# Fitting a minibinder to a glutamine amidotransferase domain

The binder covered a surface built largely from loops, bordered by helix and strand residues, on a bacterial glutamine amidotransferase domain-containing protein. Aromatic rings and prolines lay there among serines and acidic side chains. The 94-residue minibinder met this surface with its N-terminal loop and its first and third helices.

Target sequence: MVIDNYDSFTYNLVHYIGECNKEVQVIRNDELTLNEINSLSPEKIVISPGPCTPNEAGISVELAKKTEVPLLGVCLGHQSIGAAFGGKIIKAPEVFHGKVSKVNHSGEGIFKGIPNPYSVVRYHSLIIDSQTMPEELMTTSTIEGNAEIIMGIEHKIKPIYGVQFHPESIDTDHGMKLIRNFLDL

Starting binder: QPIGIPGYNKEIANLMREVYISMRAEGRGSKKTKKLIKKLKKEIKKTKKKIDERSEELEDLEDRGADEDEIIAMLQVLDGLYTQLMFMEELLRQ

Computed backbone of the complex, before any changes:
């Protein structure tokens, strides 16, 4: 299941998931309640990018907080995970619109078999505040040379993963591998 | 203002889906696909203009010492516009 935050590019996520031979249902963030989503019995949830804050992302924050299935948040979805567990969303030190950056990562979970460091594309001016990182979450990726800029998170217990960058972009290296790693959980 | 998502354009999202579907069903060389691509290129130009306008508004907000919430709201609008621009250009390259 993909939770669409009115992202104009949700079809790239759907395309990548379809290439992994998975069925995809797309639900907008304001279309269904949590109970209605649970009634559909999704095996896994992806929260899409979108042009709004977590507070404006409809059900995305509540899903991140209450999910019992594997969940991946991309860009806004990553920020929604941070907010769900009490993290603060703040202005980034620099605005990154269309820049490729090198990131360090854990080499585990969704990053399994991905080179470290590696190149990703970024389209964001907001980040999860590293100083208010919730106890339930751990950092799995940062900007190379600046560990204060969080690029990836994971819940310590639940199968909840977030990335600030865009694995669905053709300009992000190994984007399909990251999505496949999530889907194989 | 969340009347719809800031920076989101439903018409652009629908156009991008039509381009994607037409490219897969009929190929890039078909008359239908070429017409849709021409519309996409027009939306790219309009989005670039909107980015320029919103960037000037952000500078004005910063120059007059606007509230942090106002600055963050404008940054969200710009993030949305740049994200739409990126994916429209990616779609055109496919």
């Amino acid at each position: 299941m993909v939770i669409d935050n009115y992202d104009s590019f949700t079809y790239n996520l759907v395309h990548y998931i379809g290439e992994c031979n998975k069925e995809v249902q797309v639900i907008r963030n304001d279309e269904l309640t949590l109970n209605e989503i649970n009634s559909l019995s999704p095996e896994k949830i992806v929260i899409s990018p979108g042009p709004c804050t977590p507070n404006e992302a409809g059900i995305s924050v509540e899903l991140a907080k209450k999910t019992e299935v594997p969940l991946l948040g991309v860009c806004l979805g990553h920020q929604s995970i941070g907010a769900a567990f009490g993290g603060k969303i703040i202005k980034a030190p620099e605005v990154f619109h269309g820049k490729v950056s090198k990131v360090n990562h854990s080499g585990e979970g969704i990053f399994k078999g991905i080179p470290n460091p590696y190149s990703v594309v970024r389209y964001h001016s907001l980040i999860i505040d590293s100083q208010t990182m919730p106890e339930e979450l751990m950092t799995t990726s940062t900007i190379e040379g600046n560990a204060e800029i969080i690029m990836g998170i994971e819940h310590k217990i639940k199968p909840i993963y977030g990335v600030q960058f865009h694995p669905e972009s053709i300009d992000t290296d190994h984007g399909m591998k990251l999505i496949r790693n999530f889907l194989d959980l | 203002q969340p009347i719809g998502i800031p920076g989101y354009n439903k018409e652009i999202a629908n156009l991008m889906r039509e381009v994607y579907i037409s490219m897969r069903a009929e190929g890039r060389g078909s008359k239908k696909t070429k017409k849709l691509i021409k519309k996409l290129k027009k939306e790219i130009k309009k989005t670039k203009k909107k980015i320029d306008e919103r960037s000037e508004e952000l500078e004005d907000l910063e120059d007059r010492g606007a509230d942090e919430d106002e600055i963050i709201a404008m940054l969200q609008v710009l993030d949305g516009l740049y994200t739409q621009l990126m994916f429209m250009e990616e779609l055109l390259r496919q």

All structures and binding outcomes here were predicted by computer, and none was measured. Each mutant carried substitutions in the binder and was compared with the template, the best design up to that point.

## The surface around target Phe9

Gln84Ile replaced a helix 3 glutamine that lay against target Ser8. The model indicated essentially unaltered binding, and the template was kept. The isoleucine touched target Phe9 instead, while binder Tyr8 lost contact with target Tyr6, possibly an even trade.

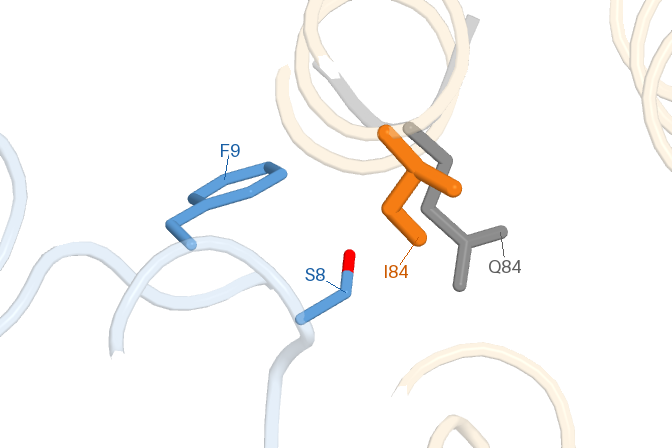
Gln84Ile beside target Ser8 and Phe9, with the old side chain gray, the new one orange and target residues blue. In every panel, a dashed line is a polar contact in that particular model; the text follows the consensus of the predictions, so the two can differ.

Phe87Tyr added a hydroxyl to a helix 3 ring that touched target Phe9, Glu168 and Ser169. It was predicted to render the binder more potent, and this mutant became the template. The tyrosine stayed against Phe9 and hydrogen-bonded to target Asp7 and Glu168, suggesting that this acidic spot suited a ring bearing a donor.

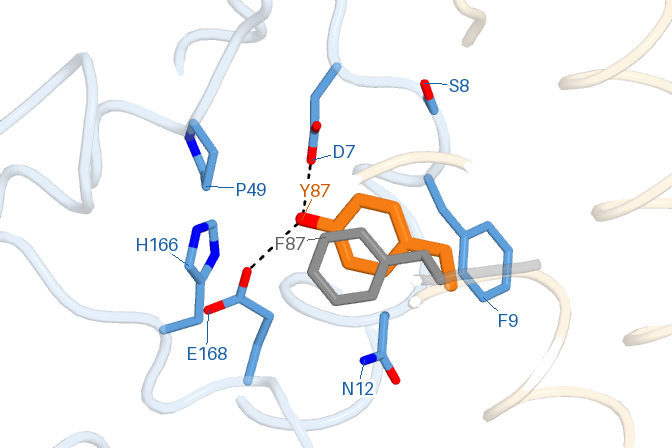
Phe87Tyr among target Asp7, Ser8, Phe9 and Glu168.

Tyr20Gln changed a helix 1 residue that touched target Phe9 and hydrogen-bonded to target His15. The modelled interface became neither stronger nor weaker, so the template stood. Glutamine kept only the Phe9 contact, which implied that the bond to His15 contributed little.

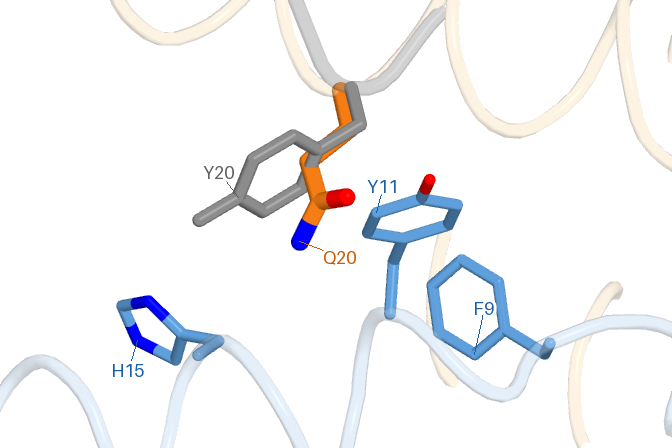
Tyr20Gln near target Phe9, Tyr11 and His15.

## Along helix 3, from target Thr53 to Ile170

Gln76Tyr altered a side chain resting against target Thr53 and Leu126. This mutant was expected to bind more strongly, and it became the template. Tyrosine kept both contacts, reached target Cys52 and Pro54, and hydrogen-bonded to target Gln79. Its broad ring probably covered the loop more fully.

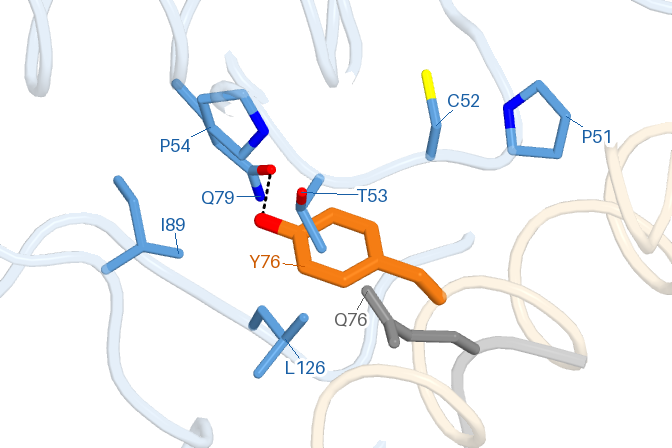
Gln76Tyr with target Cys52, Thr53, Pro54, Gln79 and Leu126.

Tyr76Met + Tyr82Asp replaced that tyrosine and another that leaned on target His97 and Tyr123. The predicted binding outlook was neutral, and neither substitution was kept. Met76 retained target Cys52, Thr53 and Leu126, while Asp82 touched Tyr123 and hydrogen-bonded to His97. Methionine may have supplied much of the ring's packing, though opposing effects could also have cancelled.

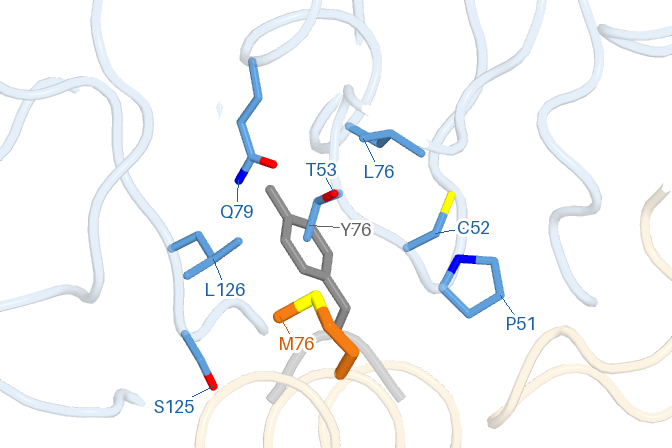
Tyr76Met with target Cys52, Thr53 and Leu126.

Gly80Ala + Glu90Val changed a glycine that grazed target Pro51 and a glutamate that hydrogen-bonded to target Ser169 and the backbone of Ile170. In the model, the pair appeared to impair binding and was dropped. Alanine settled against Pro51, but valine kept only a nonpolar contact with Ile170, which binder Arg93 no longer touched. The lost hydrogen bonds were a plausible cause, although neither substitution was tried alone.

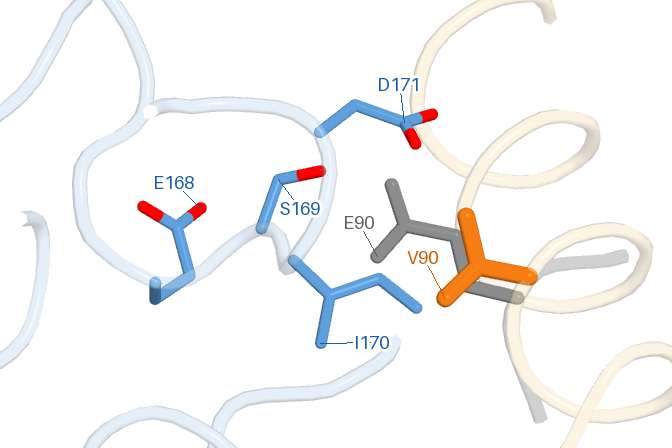
Glu90Val beside target Glu168, Ser169, Ile170 and Asp171.

Tyr82Leu exchanged the ring beside target His97 and Tyr123 for a branched side chain. The model indicated impaired binding, so Tyr82 stayed. Leucine reached only Tyr123, and binder Tyr76 lost its hydrogen bond to target Gln79. Either loss may have mattered.

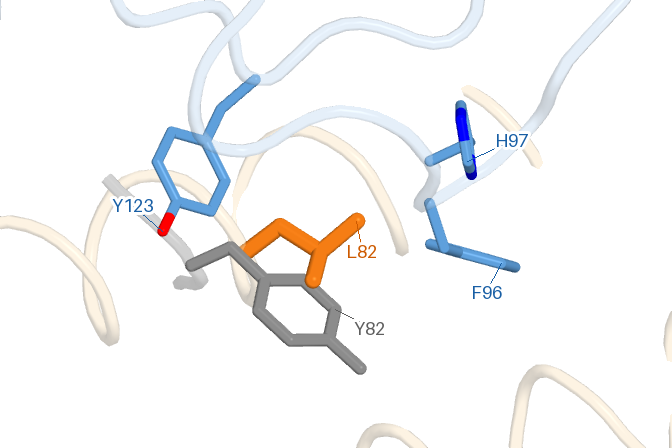
Tyr82Leu near target Phe96, His97 and Tyr123.

Tyr76Phe + Tyr87Asn altered the tyrosines that hydrogen-bonded to target Gln79 and Glu168, respectively. Together they rendered the binder less potent in the prediction and were set aside. Phe76 preserved the ring's packing and Asn87 still touched target Phe9, but both bonds vanished, along with packing against Glu168. The cost could not be assigned to either position.

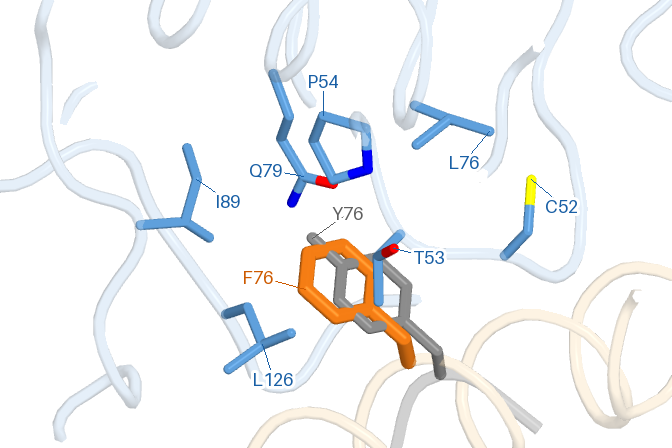
Tyr76Phe with target Cys52, Thr53, Pro54, Gln79 and Leu126.

Tyr76Arg + Tyr87Phe changed the same two residues, one on the target's Cys52–Pro54 loop and one against its Phe9 and Glu168. Under this pair, the computed interface became far weaker, and the template stood. Arg76 touched only target Thr53, and Phe87 remained packed but could not hydrogen-bond to Glu168. Losses at two separate patches probably added up.

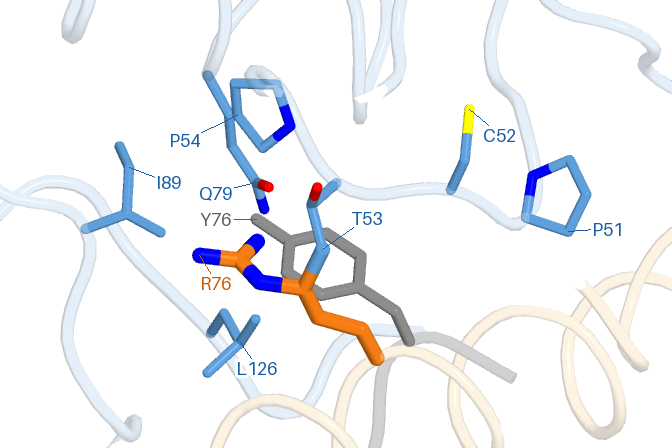
Tyr76Arg, from the double mutant, with target Cys52, Thr53, Pro54 and Leu126.

Tyr76Gln + Tyr87Met put flexible chains in place of the rings bonded to target Gln79 and Glu168. Binding was expected to be far weaker than the template's, and the mutant was discarded. The model could not place this binder reliably, so no contacts were available to explain the result.

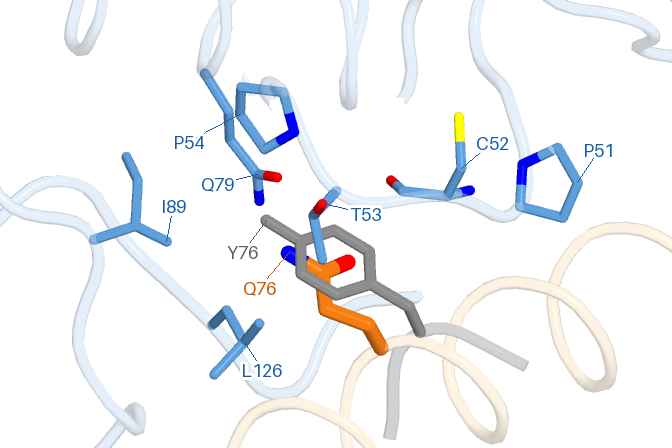
Tyr76Gln shown with target Thr53, Pro54, Gln79 and Leu126.

Tyr76His + Glu90Val changed the ring on the target's Cys52–Pro54 loop and the carboxylate at its Ser169 and Ile170. The predicted outlook was strongly negative, and neither was carried forward. Histidine hydrogen-bonded to the Cys52 backbone but missed target Pro54 and Gln79, while valine again gave up the glutamate's hydrogen bonds. Both substitutions may have contributed.

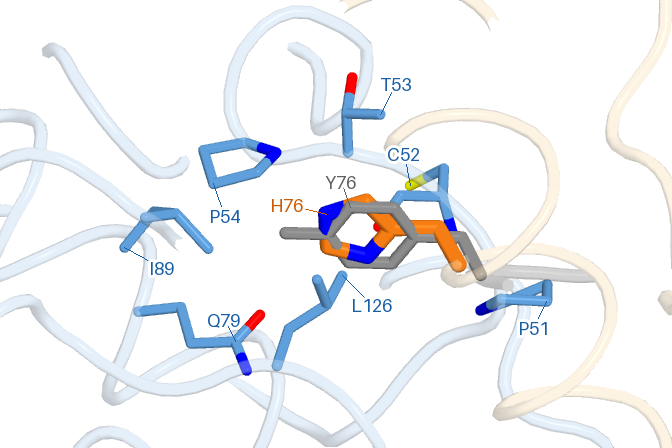
Tyr76His with target Cys52, Thr53, Pro54, Gln79 and Leu126.

Tyr76Arg alone replaced the ring spanning target Cys52, Thr53, Pro54, Gln79 and Leu126. It appeared to impair modelled binding, so the tyrosine stayed. Arginine touched Thr53 and formed a salt bridge with target Glu56, apparently too little to repay the lost packing and hydrogen bond. The drop was smaller than when Tyr87Phe accompanied it, again pointing to a role for the hydroxyl of binder Tyr87.

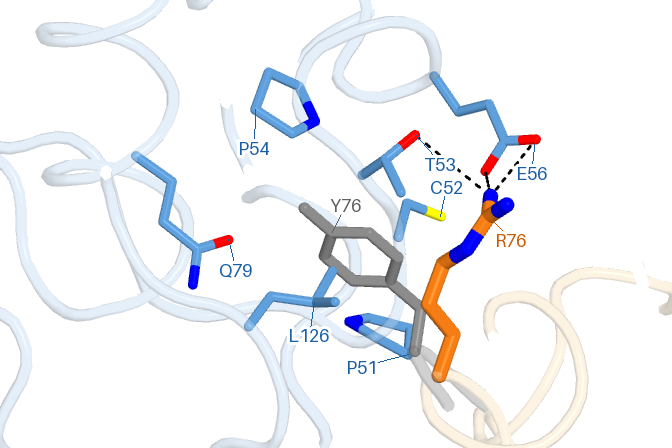
Tyr76Arg with target Thr53, Glu56, Gln79 and Leu126.

## The patches at target Tyr6 and Lys91

Ile5Phe + Leu75Met changed a loop residue touching target Tyr6 and Pro51 and a helix 3 residue touching target Lys91, Ser125 and Leu126. The model indicated greatly improved binding, and this mutant became the template. Both new residues kept those partners, and Phe5 also reached target Cys52. Elsewhere, binder Met16 met target Tyr11, and binder Tyr76 added packing against target Gln79. The larger ring or the more pliable methionine may have improved the fit, but their shares were unknown.

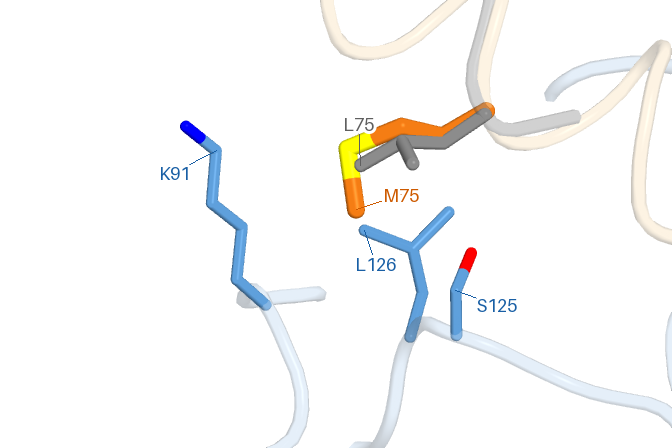
Leu75Met against target Lys91, Ser125 and Leu126.

Ile72Tyr enlarged a helix 3 residue that touched target Leu126. It was predicted to render the binder far less potent, and Ile72 stayed. The tyrosine added contacts with target Ile90 and Lys91, including a hydrogen bond to the Lys91 backbone, but binder Ala13, Tyr76 and Thr83 lost packing against target Ser8, Gln79 and Phe9, respectively. The extra bulk may have shifted how the whole binder sat.

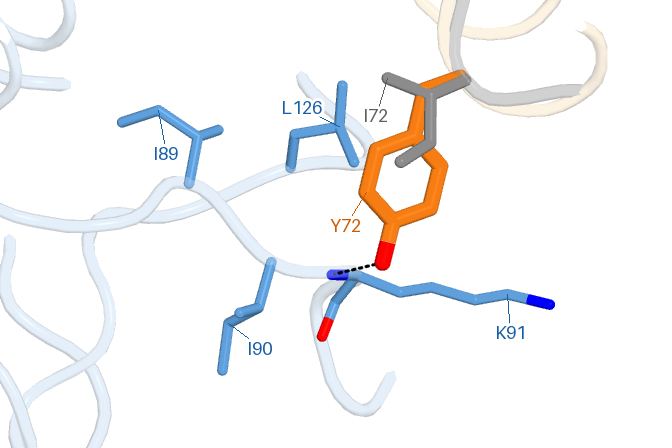
Ile72Tyr beside target Ile89, Ile90, Lys91 and Leu126.

## The target's aromatic side chains

Tyr82Asn put a small amide in place of the ring against target His97 and Tyr123. Under this substitution, the predicted interface became far weaker, and the template was kept. Asparagine touched both partners and hydrogen-bonded to His97, while several distant contacts rearranged. The local contacts did not explain the drop, since the similarly sized aspartate had been tolerated alongside Tyr76Met in an earlier template.

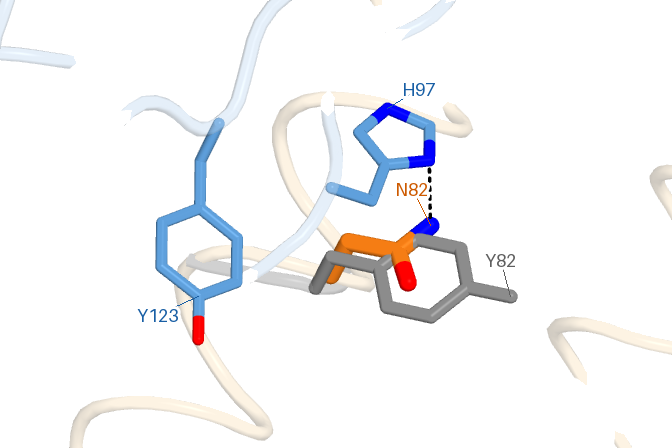
Tyr82Asn with target His97 and Tyr123.

Phe5Pro + Tyr87Phe altered one ring against target Tyr6, Pro51 and Cys52 and another against target Ser8, Phe9, Asn12 and Glu168. This mutant was expected to bind far more weakly and was not retained. Proline fell short of Cys52, and phenylalanine lacked the hydrogen bond to Glu168. Earlier comparisons suggested that the missing hydroxyl explained part of the loss.

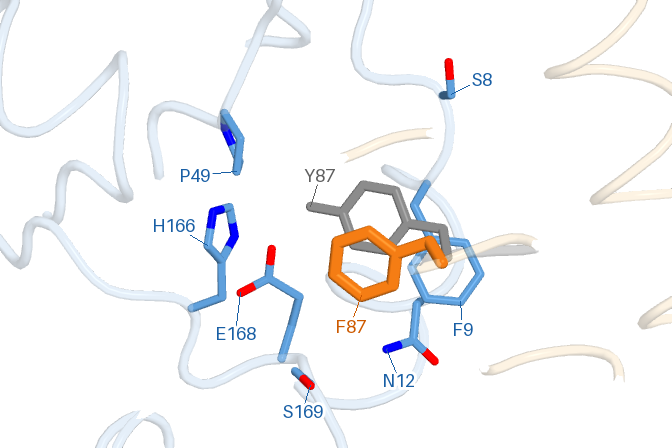
Tyr87Phe among target Ser8, Phe9, Asn12, Glu168 and Ser169.

## The binder's helix 2 and N-terminal loop

Lys50Asp reversed the charge of a helix 2 residue with no lasting partner on the target. The computed binding outlook was neutral, and the template stood. Aspartate found no partner either, probably because the position lay too far from the interface.

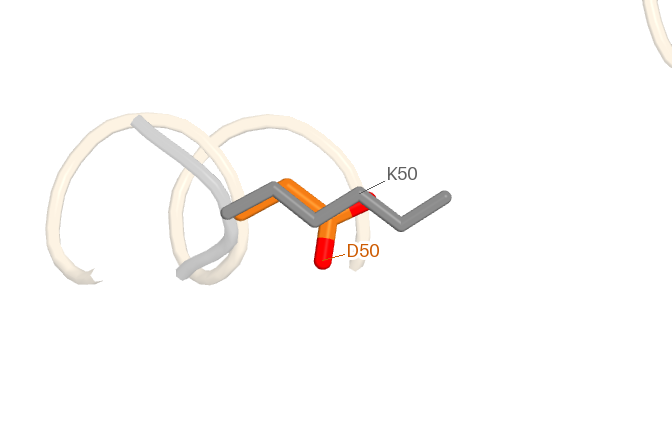
Lys50Asp, with no target residue near enough to be drawn.

Asn9Arg lengthened a loop residue that only brushed target Asp7. It appeared to impair predicted binding severely, so Asn9 stayed. Arginine made no persistent contact, while binder Phe5 lost target Pro51 and binder Tyr8 lost target Asp7 and Arg28. The asparagine may have helped shape the loop that presented those rings.

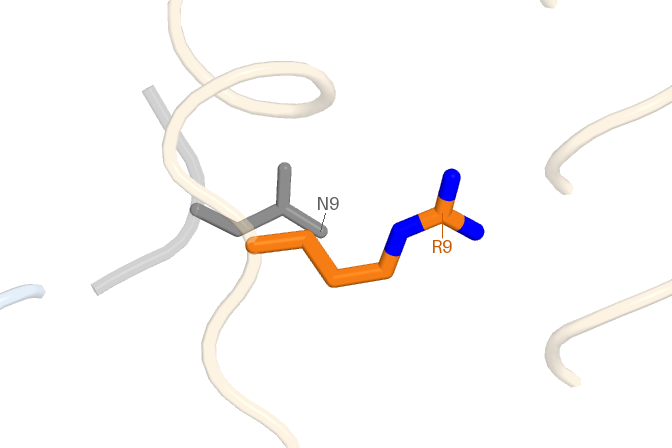
Asn9Arg, with no target residue within drawing range.

## The whole interface

The best design was the Ile5Phe + Leu75Met mutant, which also carried Gln76Tyr and Phe87Tyr. It was predicted to bind far better than the starting binder, and its interface was modelled with confidence.

Final binder: QPIGFPGYNKEIANLMREVYISMRAEGRGSKKTKKLIKKLKKEIKKTKKKIDERSEELEDLEDRGADEDEIIAMMYVLDGLYTQLMYMEELLRQ

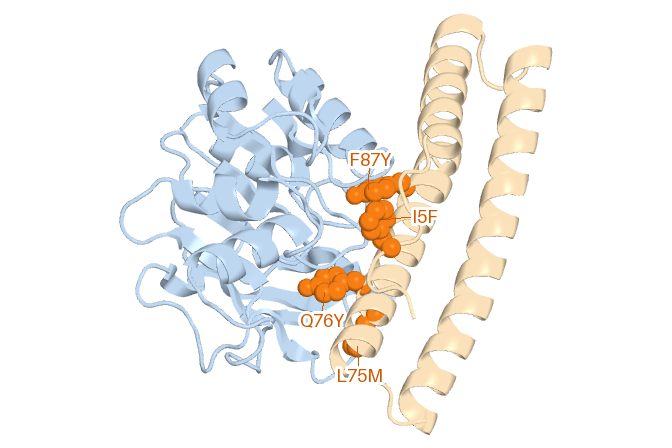
The final complex, with the target pale blue, the binder pale orange and side chains that differ from the start as orange spheres.

The predictions favored a helix 3 anchored by tyrosines that combined packing with hydrogen bonding. Binder Tyr76 covered the target's Cys52–Pro54 loop and bonded to its Gln79, while binder Tyr87 lay against target Phe9 and bonded to Glu168. They also favored binder Phe5 and Met75 as a pair, placing hydrophobic side chains at target Tyr6 and Leu126.

Among the binder's original residues, the predictions supported keeping a compact hydrophobic residue at 72, tyrosine at 82, asparagine at 9 and, on evidence from double mutants only, a hydrogen-bonding glutamate at 90. Binder Asp79 bonded to target His97 and Ser125, and binder Arg93 paired with target Asp171, but neither was varied. Binder positions 20, 50 and 84 each tolerated the one substitution tried.

The predictions disfavored arginine at binder positions 9 or 76, a bulky tyrosine at 72, leucine or asparagine at 82, and loss of the hydroxyl at 87. Several of these substitutions created a new hydrogen bond or salt bridge, so a new bond alone was a poor guide to predicted binding.